# Side-chain swaps in a minibinder against a Shewanella HU protein

The target was an HU family DNA-binding protein from Shewanella.

Target sequence: MLNNKVSIAELAERLALRFNIAQNDAVAIVKATRDFFIDNINAQNRIVIKRFGSVKYTKVLPYESRNPLTGEKVVTKHKSVPRFTPVRSTIRYIDDN

Starting binder sequence: ESIVEELKEELKEIKKQFKKKKFKKNAAATFLLIFFLEVEYLAENGDKEEAKELEEALKEFIELIIKA

The two are predicted to dock like this:
Amino acid sequence: MLNNKVSIAELAERLALRFNIAQNDAVAIVKATRDFFIDNINAQNRIVIKRFGSVKYTKVLPYESRNPLTGEKVVTKHKSVPRFTPVRSTIRYIDDN
Amino acid sequence: ESIVEELKEELKEIKKQFKKKKFKKNAAATFLLIFFLEVEYLAENGDKEEAKELEEALKEFIELIIKA
């Protein structure tokens, strides 16, 4: 099923079972990974992980749009956002036929 | 060269750099989990012997991270 929820607890349980390590140690490993992403995203660093993907900040230039209710022109703000780019091998193509 | 041999060589280099304190524990945990996901994929969808080879290679790295 598409978009099933997977949690830190499930990832830690799988790790603990496969390597026969204490659940607490597996949870610590998974939380350390979360902290790696949080720390580097907050520092606006580029994260590059082979065979997984990358996270970097991307500038989003202002553009003109319209309020669909009033028709008034709106210029969006210039901002910098984190973007995740997965490796190409994770792409799944949808058969529309 | 097989994809598992490439992964094992990469893992050896990552373990070496971690022992030299070239990166922090949270980065090491991240690399470990990426390799672990490959083991899970191979065990489910690929060559189970290759999955076991990579699993064995990860055991030392897991212990290094836990102790750090």

All structures and outcomes described here were computed predictions, not measurements.

## Leu7→Glu and Glu10→Ser

My reading of the prediction was that Leu7→Glu with Glu10→Ser weakened binding. In the binder's first helix, Glu7 kept leucine's packing against target Arg51 and added a salt bridge to it. Glu10, however, had paired with target Lys50 and Arg51, whereas the short, neutral serine only grazed Lys50. The new charge apparently could not make up for the lost one, and the starting sequence remained the working design.

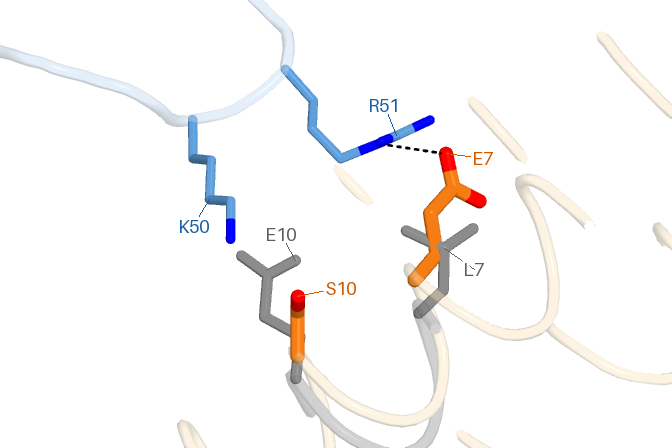
Glu10→Ser and Leu7→Glu beside target Lys50 and Arg51, with old side chains gray, new ones orange and target residues blue. Dashes in these pictures mark polar contacts in a single prediction; the description keeps to bonds found in a majority of the models.

## Asn26→Lys and Glu55→Ala

The predicted interaction between the target and the Asn26→Lys, Glu55→Ala design was essentially unaffected. In the second helix, Lys26 still lay against target Ala32 and Phe36, but also reached Asp35 and formed a salt bridge with Asp39. In the third, Ala55 kept contact with target Phe19 but lost glutamate's packing and salt bridge with Arg18. Gain and loss may have cancelled, and neither swap was kept.

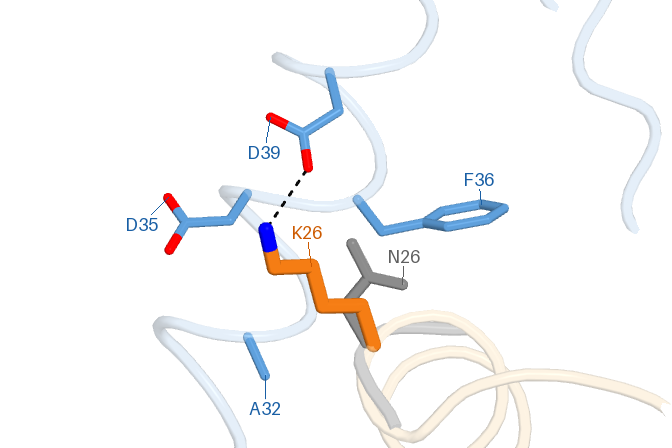
Asn26→Lys beside target Ala32, Asp35, Phe36 and Asp39.

## Leu32→Ala, Leu33→Asn, Val39→Leu and Ile66→Glu

These four swaps left a far weaker predicted binder and were discarded. The design could not be placed reliably, so only the old contacts offered clues. Binder Leu33 had nestled among target Leu15, Ile29, Val30 and Thr33, while Leu32 had met target Ile29, Val39 target Arg18, and Ile66 target Ile21 and Asp25. Putting smaller or polar groups against this largely hydrophobic surface was a plausible cause.

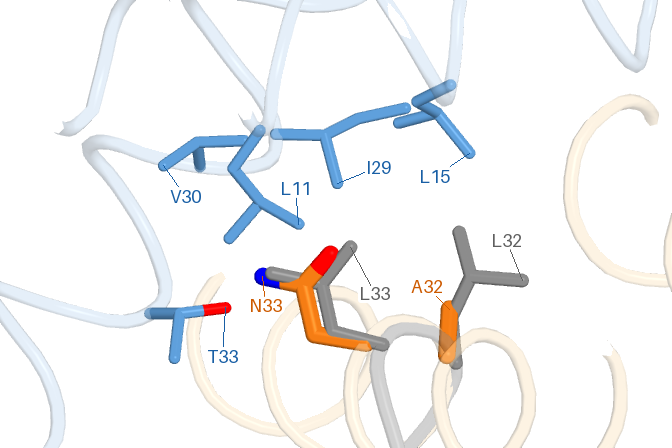
Leu33→Asn and Leu32→Ala laid onto the earlier design's pose, with target Leu11, Leu15, Ile29, Val30 and Thr33.

## Phe35→Gln and Leu58→Gly

I took the prediction to mean that Phe35→Gln with Leu58→Gly greatly weakened binding. Binder Phe35 had only brushed target Arg51, while Leu58 had rested on target Phe19. No dependable complex emerged after the swaps. Glycine offers no side chain for packing and tends to destabilize helices, and losing the phenylalanine may also have disturbed the binder's fold. The working design was unchanged.

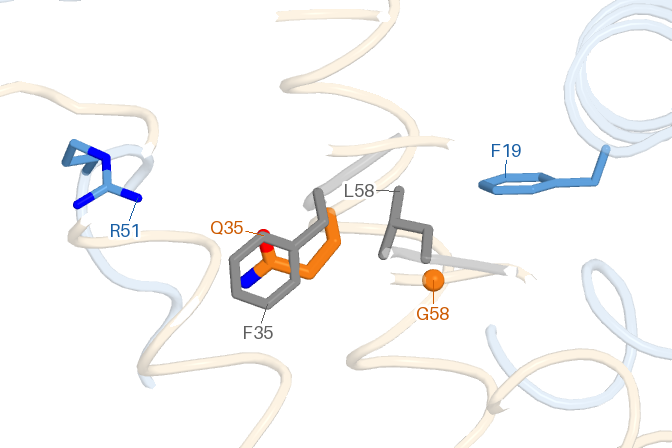
Leu58→Gly and Phe35→Gln with target Phe19 and Arg51.

## Ala43→Glu and Lys59→Arg

The modelled interaction benefited from Ala43→Glu with Lys59→Arg. In the second helix, Ala43 had scarcely reached target Arg18, but the longer, acidic glutamate formed a salt bridge with it, while binder Glu40 lost its own. In the third helix, Arg59 preserved lysine's packing against target Phe19 and added a hydrogen bond to that residue's backbone. Either swap could have supplied the gain, and both entered the working design.

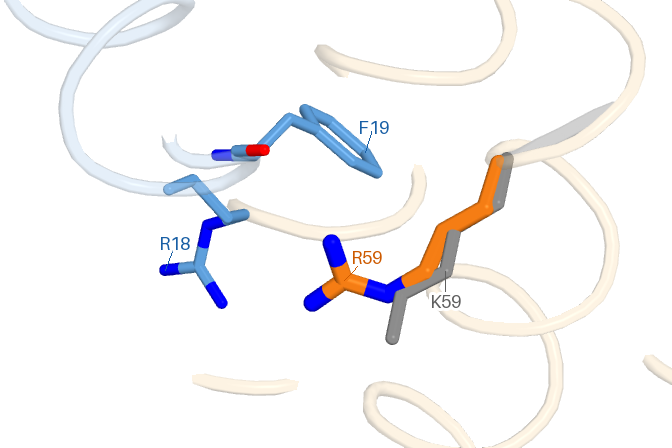
Lys59→Arg beside target Arg18 and Phe19.

## Ala27→Glu and Ile34→Val

Ala27→Glu with Ile34→Val left an about equally good binder in the prediction. Glu27 lay against target Phe36, as alanine had. Further along the second helix, the smaller Val34 held on to target Phe52 but no longer reached Ile49. Binder Thr30 took up contact with target Ile49, perhaps compensating, while binder Leu33 lost touch with target Leu15. The pair was not adopted.

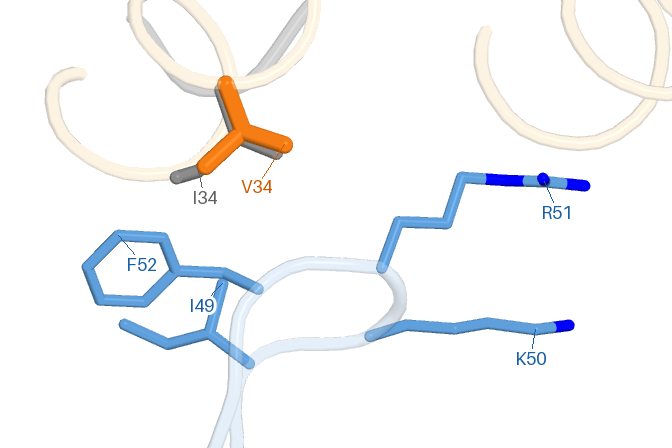
Ile34→Val beside target Ile49, Lys50, Arg51 and Phe52.

## Leu33→Ile and Glu38→His

My expectation from the modelling was that Leu33→Ile with Glu38→His strengthened binding. Ile33 retained target Ile29 and Thr33 but gave up Leu15 and Val30, and binder Ala29 gained contact with target Ala32. Also in the second helix, His38 lightly touched target Arg51, where glutamate had lacked a steady partner. These contacts did not readily explain the improvement. Both swaps were carried forward.

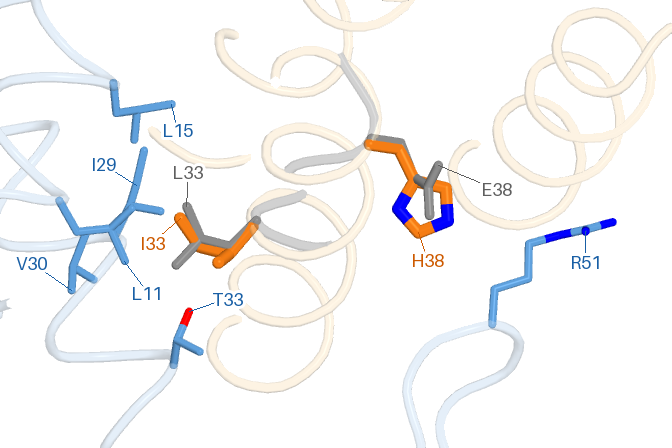
Leu33→Ile and Glu38→His with target Leu11, Leu15, Ile29, Val30, Thr33 and Arg51.

## Thr30→Gln, Ile33→Tyr, Phe36→Tyr and His38→Asp

The predicted interaction suffered severely with these four swaps, and none was kept. Binder Thr30 had fitted against target Thr33, Phe36 and Phe37, and Ile33 against target Ile29 and Thr33. The binder's own Phe36 had sat among target Leu11, Arg14, Leu15, Arg18 and Phe19, while His38 was peripheral. Larger, more polar side chains may have crowded this face of the second helix, though there was no trustworthy pose to confirm it.

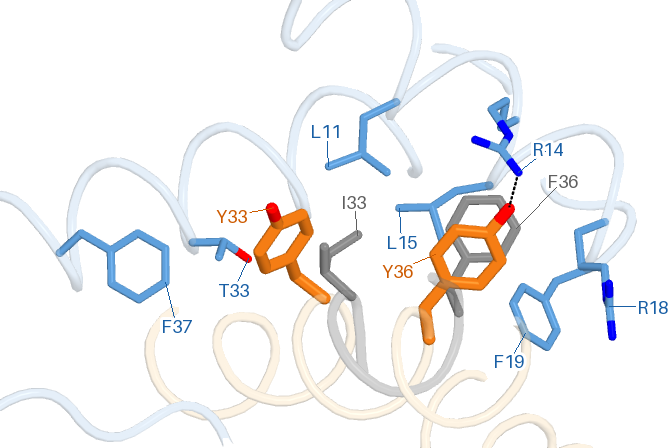
Phe36→Tyr and Ile33→Tyr with target Leu11, Arg14, Leu15, Arg18, Phe19, Thr33 and Phe37.

## Asn26→Lys, Ala29→Ser, Ile34→Val and Lys52→Asp

Together, these swaps made a stronger predicted binder, which became the working design. Lys26 again added contact with target Asp35 and a salt bridge to Asp39. In the third helix, Asp52 paired with target Arg18, where lysine had made no lasting contact. Ser29 kept target Ile29 and the backbone hydrogen bond to Thr33 but lost Ala32, and Val34 this time retained target Ile49 as well as Phe52.

Better charge matching was a likely explanation, since Lys26 now arrived without the sacrifice of binder Glu55. No single swap could be credited, however.

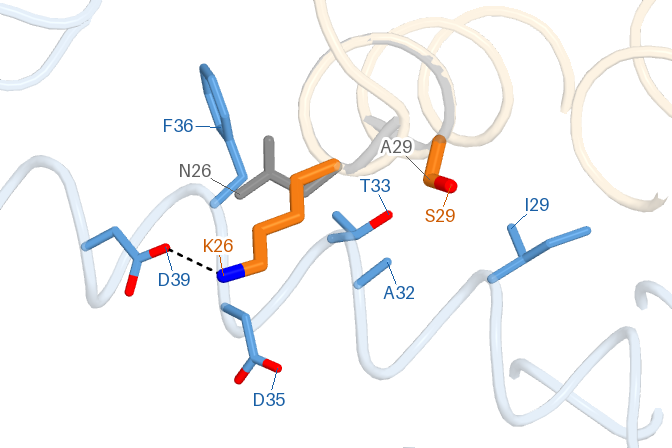
Asn26→Lys and Ala29→Ser with target Ile29, Ala32, Thr33, Asp35, Phe36 and Asp39.

## Glu10→Asp and Asp47→Lys

I read the prediction as showing that Glu10→Asp with Asp47→Lys left binding about unchanged. Though shorter, Asp10 preserved the salt bridges to target Lys50 and Arg51, and loop position 47 had no steady target contact with either charge. Binder Glu6 gained packing against target Arg51, and binder Phe31 against target Ile49, without evident benefit. Neither swap was retained.

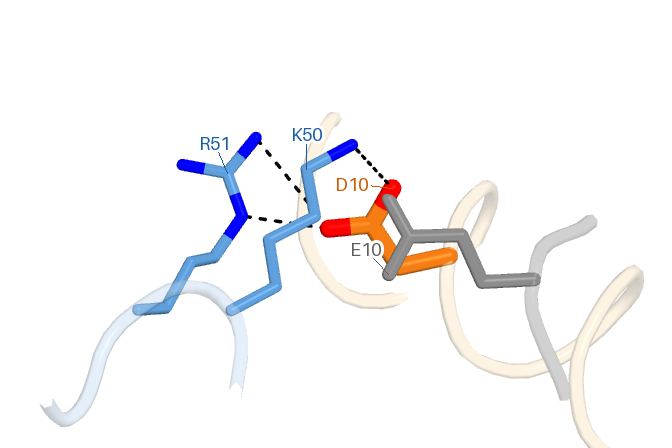
Glu10→Asp beside target Lys50 and Arg51.

## Glu10→Asp and Ala27→Glu

The computed interaction between the target and the Glu10→Asp, Ala27→Glu design suffered. Here Asp10 kept its salt bridge to target Lys50 but lost that to Arg51. Glu27 still met target Phe36, and binder Thr30 and Phe31 gained contact with target Ile49. Each swap had been tolerated in another pairing, so the shorter acid's reach may have been marginal and dependent on its surroundings. The working design stood.

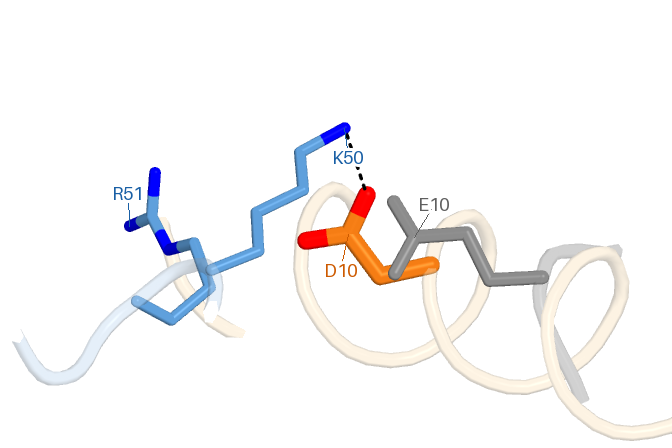
Glu10→Asp with target Lys50 and Arg51.

## Ala27→Glu and Tyr41→Arg

Ala27→Glu with Tyr41→Arg left a binder of much the same predicted strength. Position 27 again stayed against target Phe36. In the second helix, Tyr41 had only skimmed target Arg92. Its replacement made a hydrogen bond to the backbone of target Ser89 but brought a positive charge close to Arg92, and the repulsion may have offset the bond. The swaps were set aside.

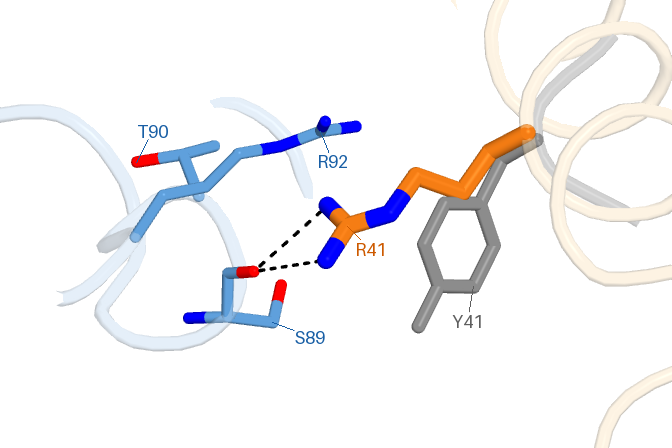
Tyr41→Arg beside target Ser89, Thr90 and Arg92.

## Lys26→Ala, Leu32→Phe, Val34→Arg and Val39→Glu

My conclusion from the modelling was that these four swaps sharply weakened binding. No reliable bound arrangement was found, and the design was dropped. Alanine could not reproduce the salt bridge from binder Lys26 to target Asp39, and arginine put a long, charged group where Val34 had met hydrophobic target Ile49 and Phe52. Phe32 added bulk where leucine had touched target Ile29, while Val39 had hardly reached target Arg18. Any of these changes might have contributed.

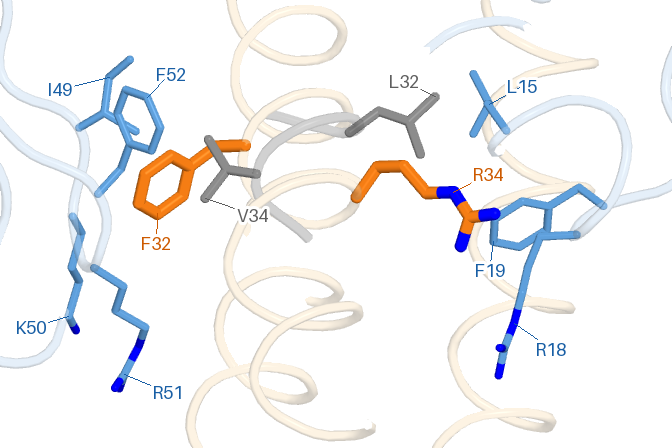
Val34→Arg and Leu32→Phe laid onto the earlier design's pose, with target Leu15, Arg18, Phe19 and Ile49 through Phe52.

## Glu6→Lys, Lys26→Leu, Leu37→Phe and Asp52→Asn

The modelled interaction suffered greatly under these swaps. In the first helix, Lys6 gave up glutamate's salt bridge to target Arg51. Leu26 preserved lysine's packing but not its pairing with target Asp39, and Asn52 offered target Arg18 a hydrogen bond in place of a salt bridge.

Phe37 settled against target Leu11 and Phe52, binder Ser29 gained hydrogen bonds to target Thr33, and binder Thr30 reached target Ile49. The lost charge pairs seemingly outweighed these additions, and nothing was carried forward.

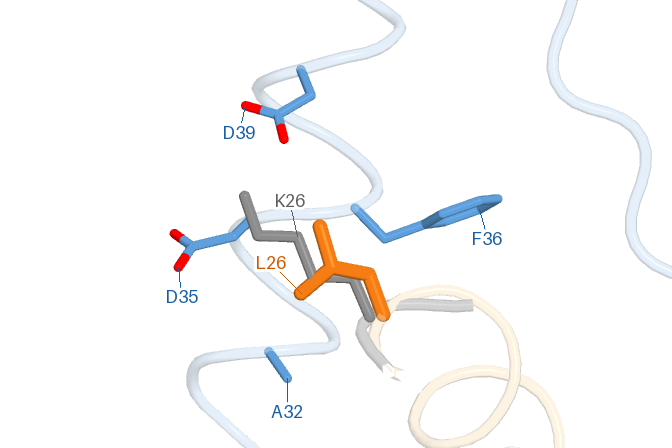
Lys26→Leu beside target Ala32, Asp35, Phe36 and Asp39.

## Lys26→Val, Glu43→Tyr, Glu55→Ile and Ile66→Tyr

This set of swaps left a much weaker predicted binder, with no convincing placement on the target. It removed the charges through which binder Lys26 had engaged target Asp39, and binder Glu43 and Glu55 target Arg18. It also put a bulky ring where Ile66 had met target Ile21 and Asp25. Lost charge pairing was again a plausible cause, and the working design was retained.

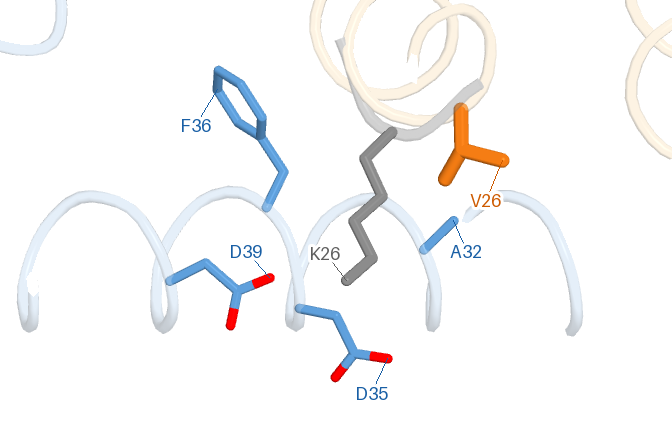
Lys26→Val beside target Ala32, Asp35, Phe36 and Asp39.

## Ser29→Pro and Tyr41→Met

I judged from the prediction that Ser29→Pro with Tyr41→Met weakened binding. Pro29 kept target Ile29 and the backbone hydrogen bond to Thr33 and added Ala32, while Met41 lost tyrosine's faint contact with target Arg92. Elsewhere, binder Lys26 parted from target Asp35 and Asp39, and binder Asp52 lost its salt bridge to target Arg18. Proline may have distorted the second helix, although its effect was not isolated. Neither swap was kept.

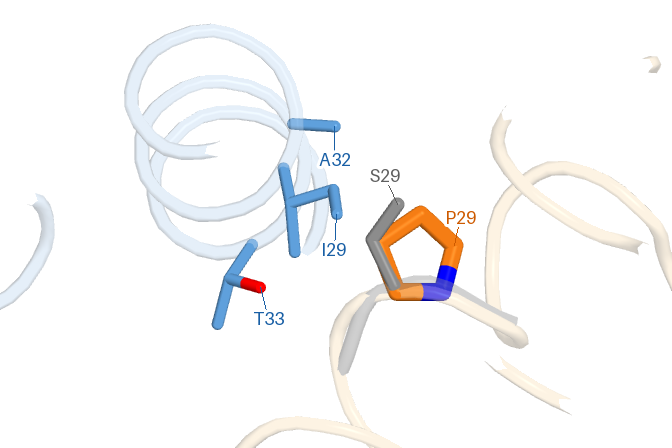
Ser29→Pro beside target Ile29, Ala32 and Thr33.

## The accumulated swaps

The best design overall carried Asn26→Lys, Ala29→Ser, Leu33→Ile, Ile34→Val, Glu38→His, Ala43→Glu, Lys52→Asp and Lys59→Arg. It was predicted to bind far better than the starting design, and its interface was modelled with confidence.

Final binder sequence: ESIVEELKEELKEIKKQFKKKKFKKKAASTFLIVFFLHVEYLEENGDKEEADELEEALREFIELIIKA

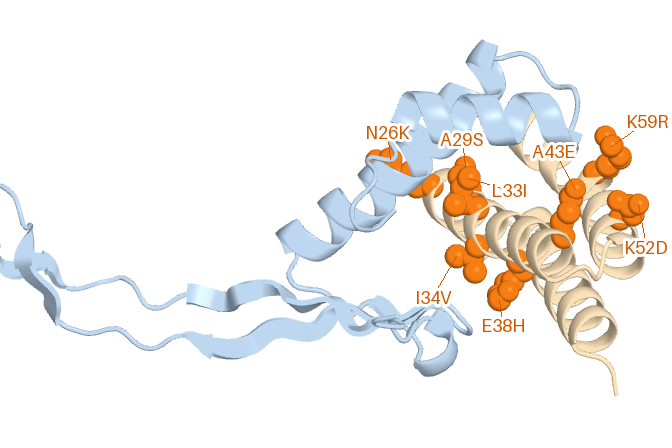
The whole final complex, with the target pale blue, the binder pale orange and side chains that differ from the start as orange spheres.

The predictions favored a compact, mostly hydrophobic face on the binder's second helix. Thr30, Leu32 and Ile33 covered the target helix bearing Ile29, Thr33 and Phe36, valine or isoleucine at position 34 met target Ile49 and Phe52, and binder Phe36 occupied the patch around target Leu11, Leu15 and Phe19. From the third helix, Leu58, Ile62 and Ile66 extended this cover over target Phe19 and Ile21, with binder Arg59 donating a hydrogen bond to the target backbone.

Around that core, they favored complementary charges: acids at binder positions 6 and 10 for the target's Lys50–Arg51 loop, at 40 for target Arg14, and at 43, 52 and 55 for target Arg18, together with lysine at 26 for target Asp39. Because swaps always came in groups, the warnings applied to combinations. Designs fared worse in the predictions when they stripped away several of these charges, put polar or oversized side chains into the core, or introduced glycine or proline into the contacting helices.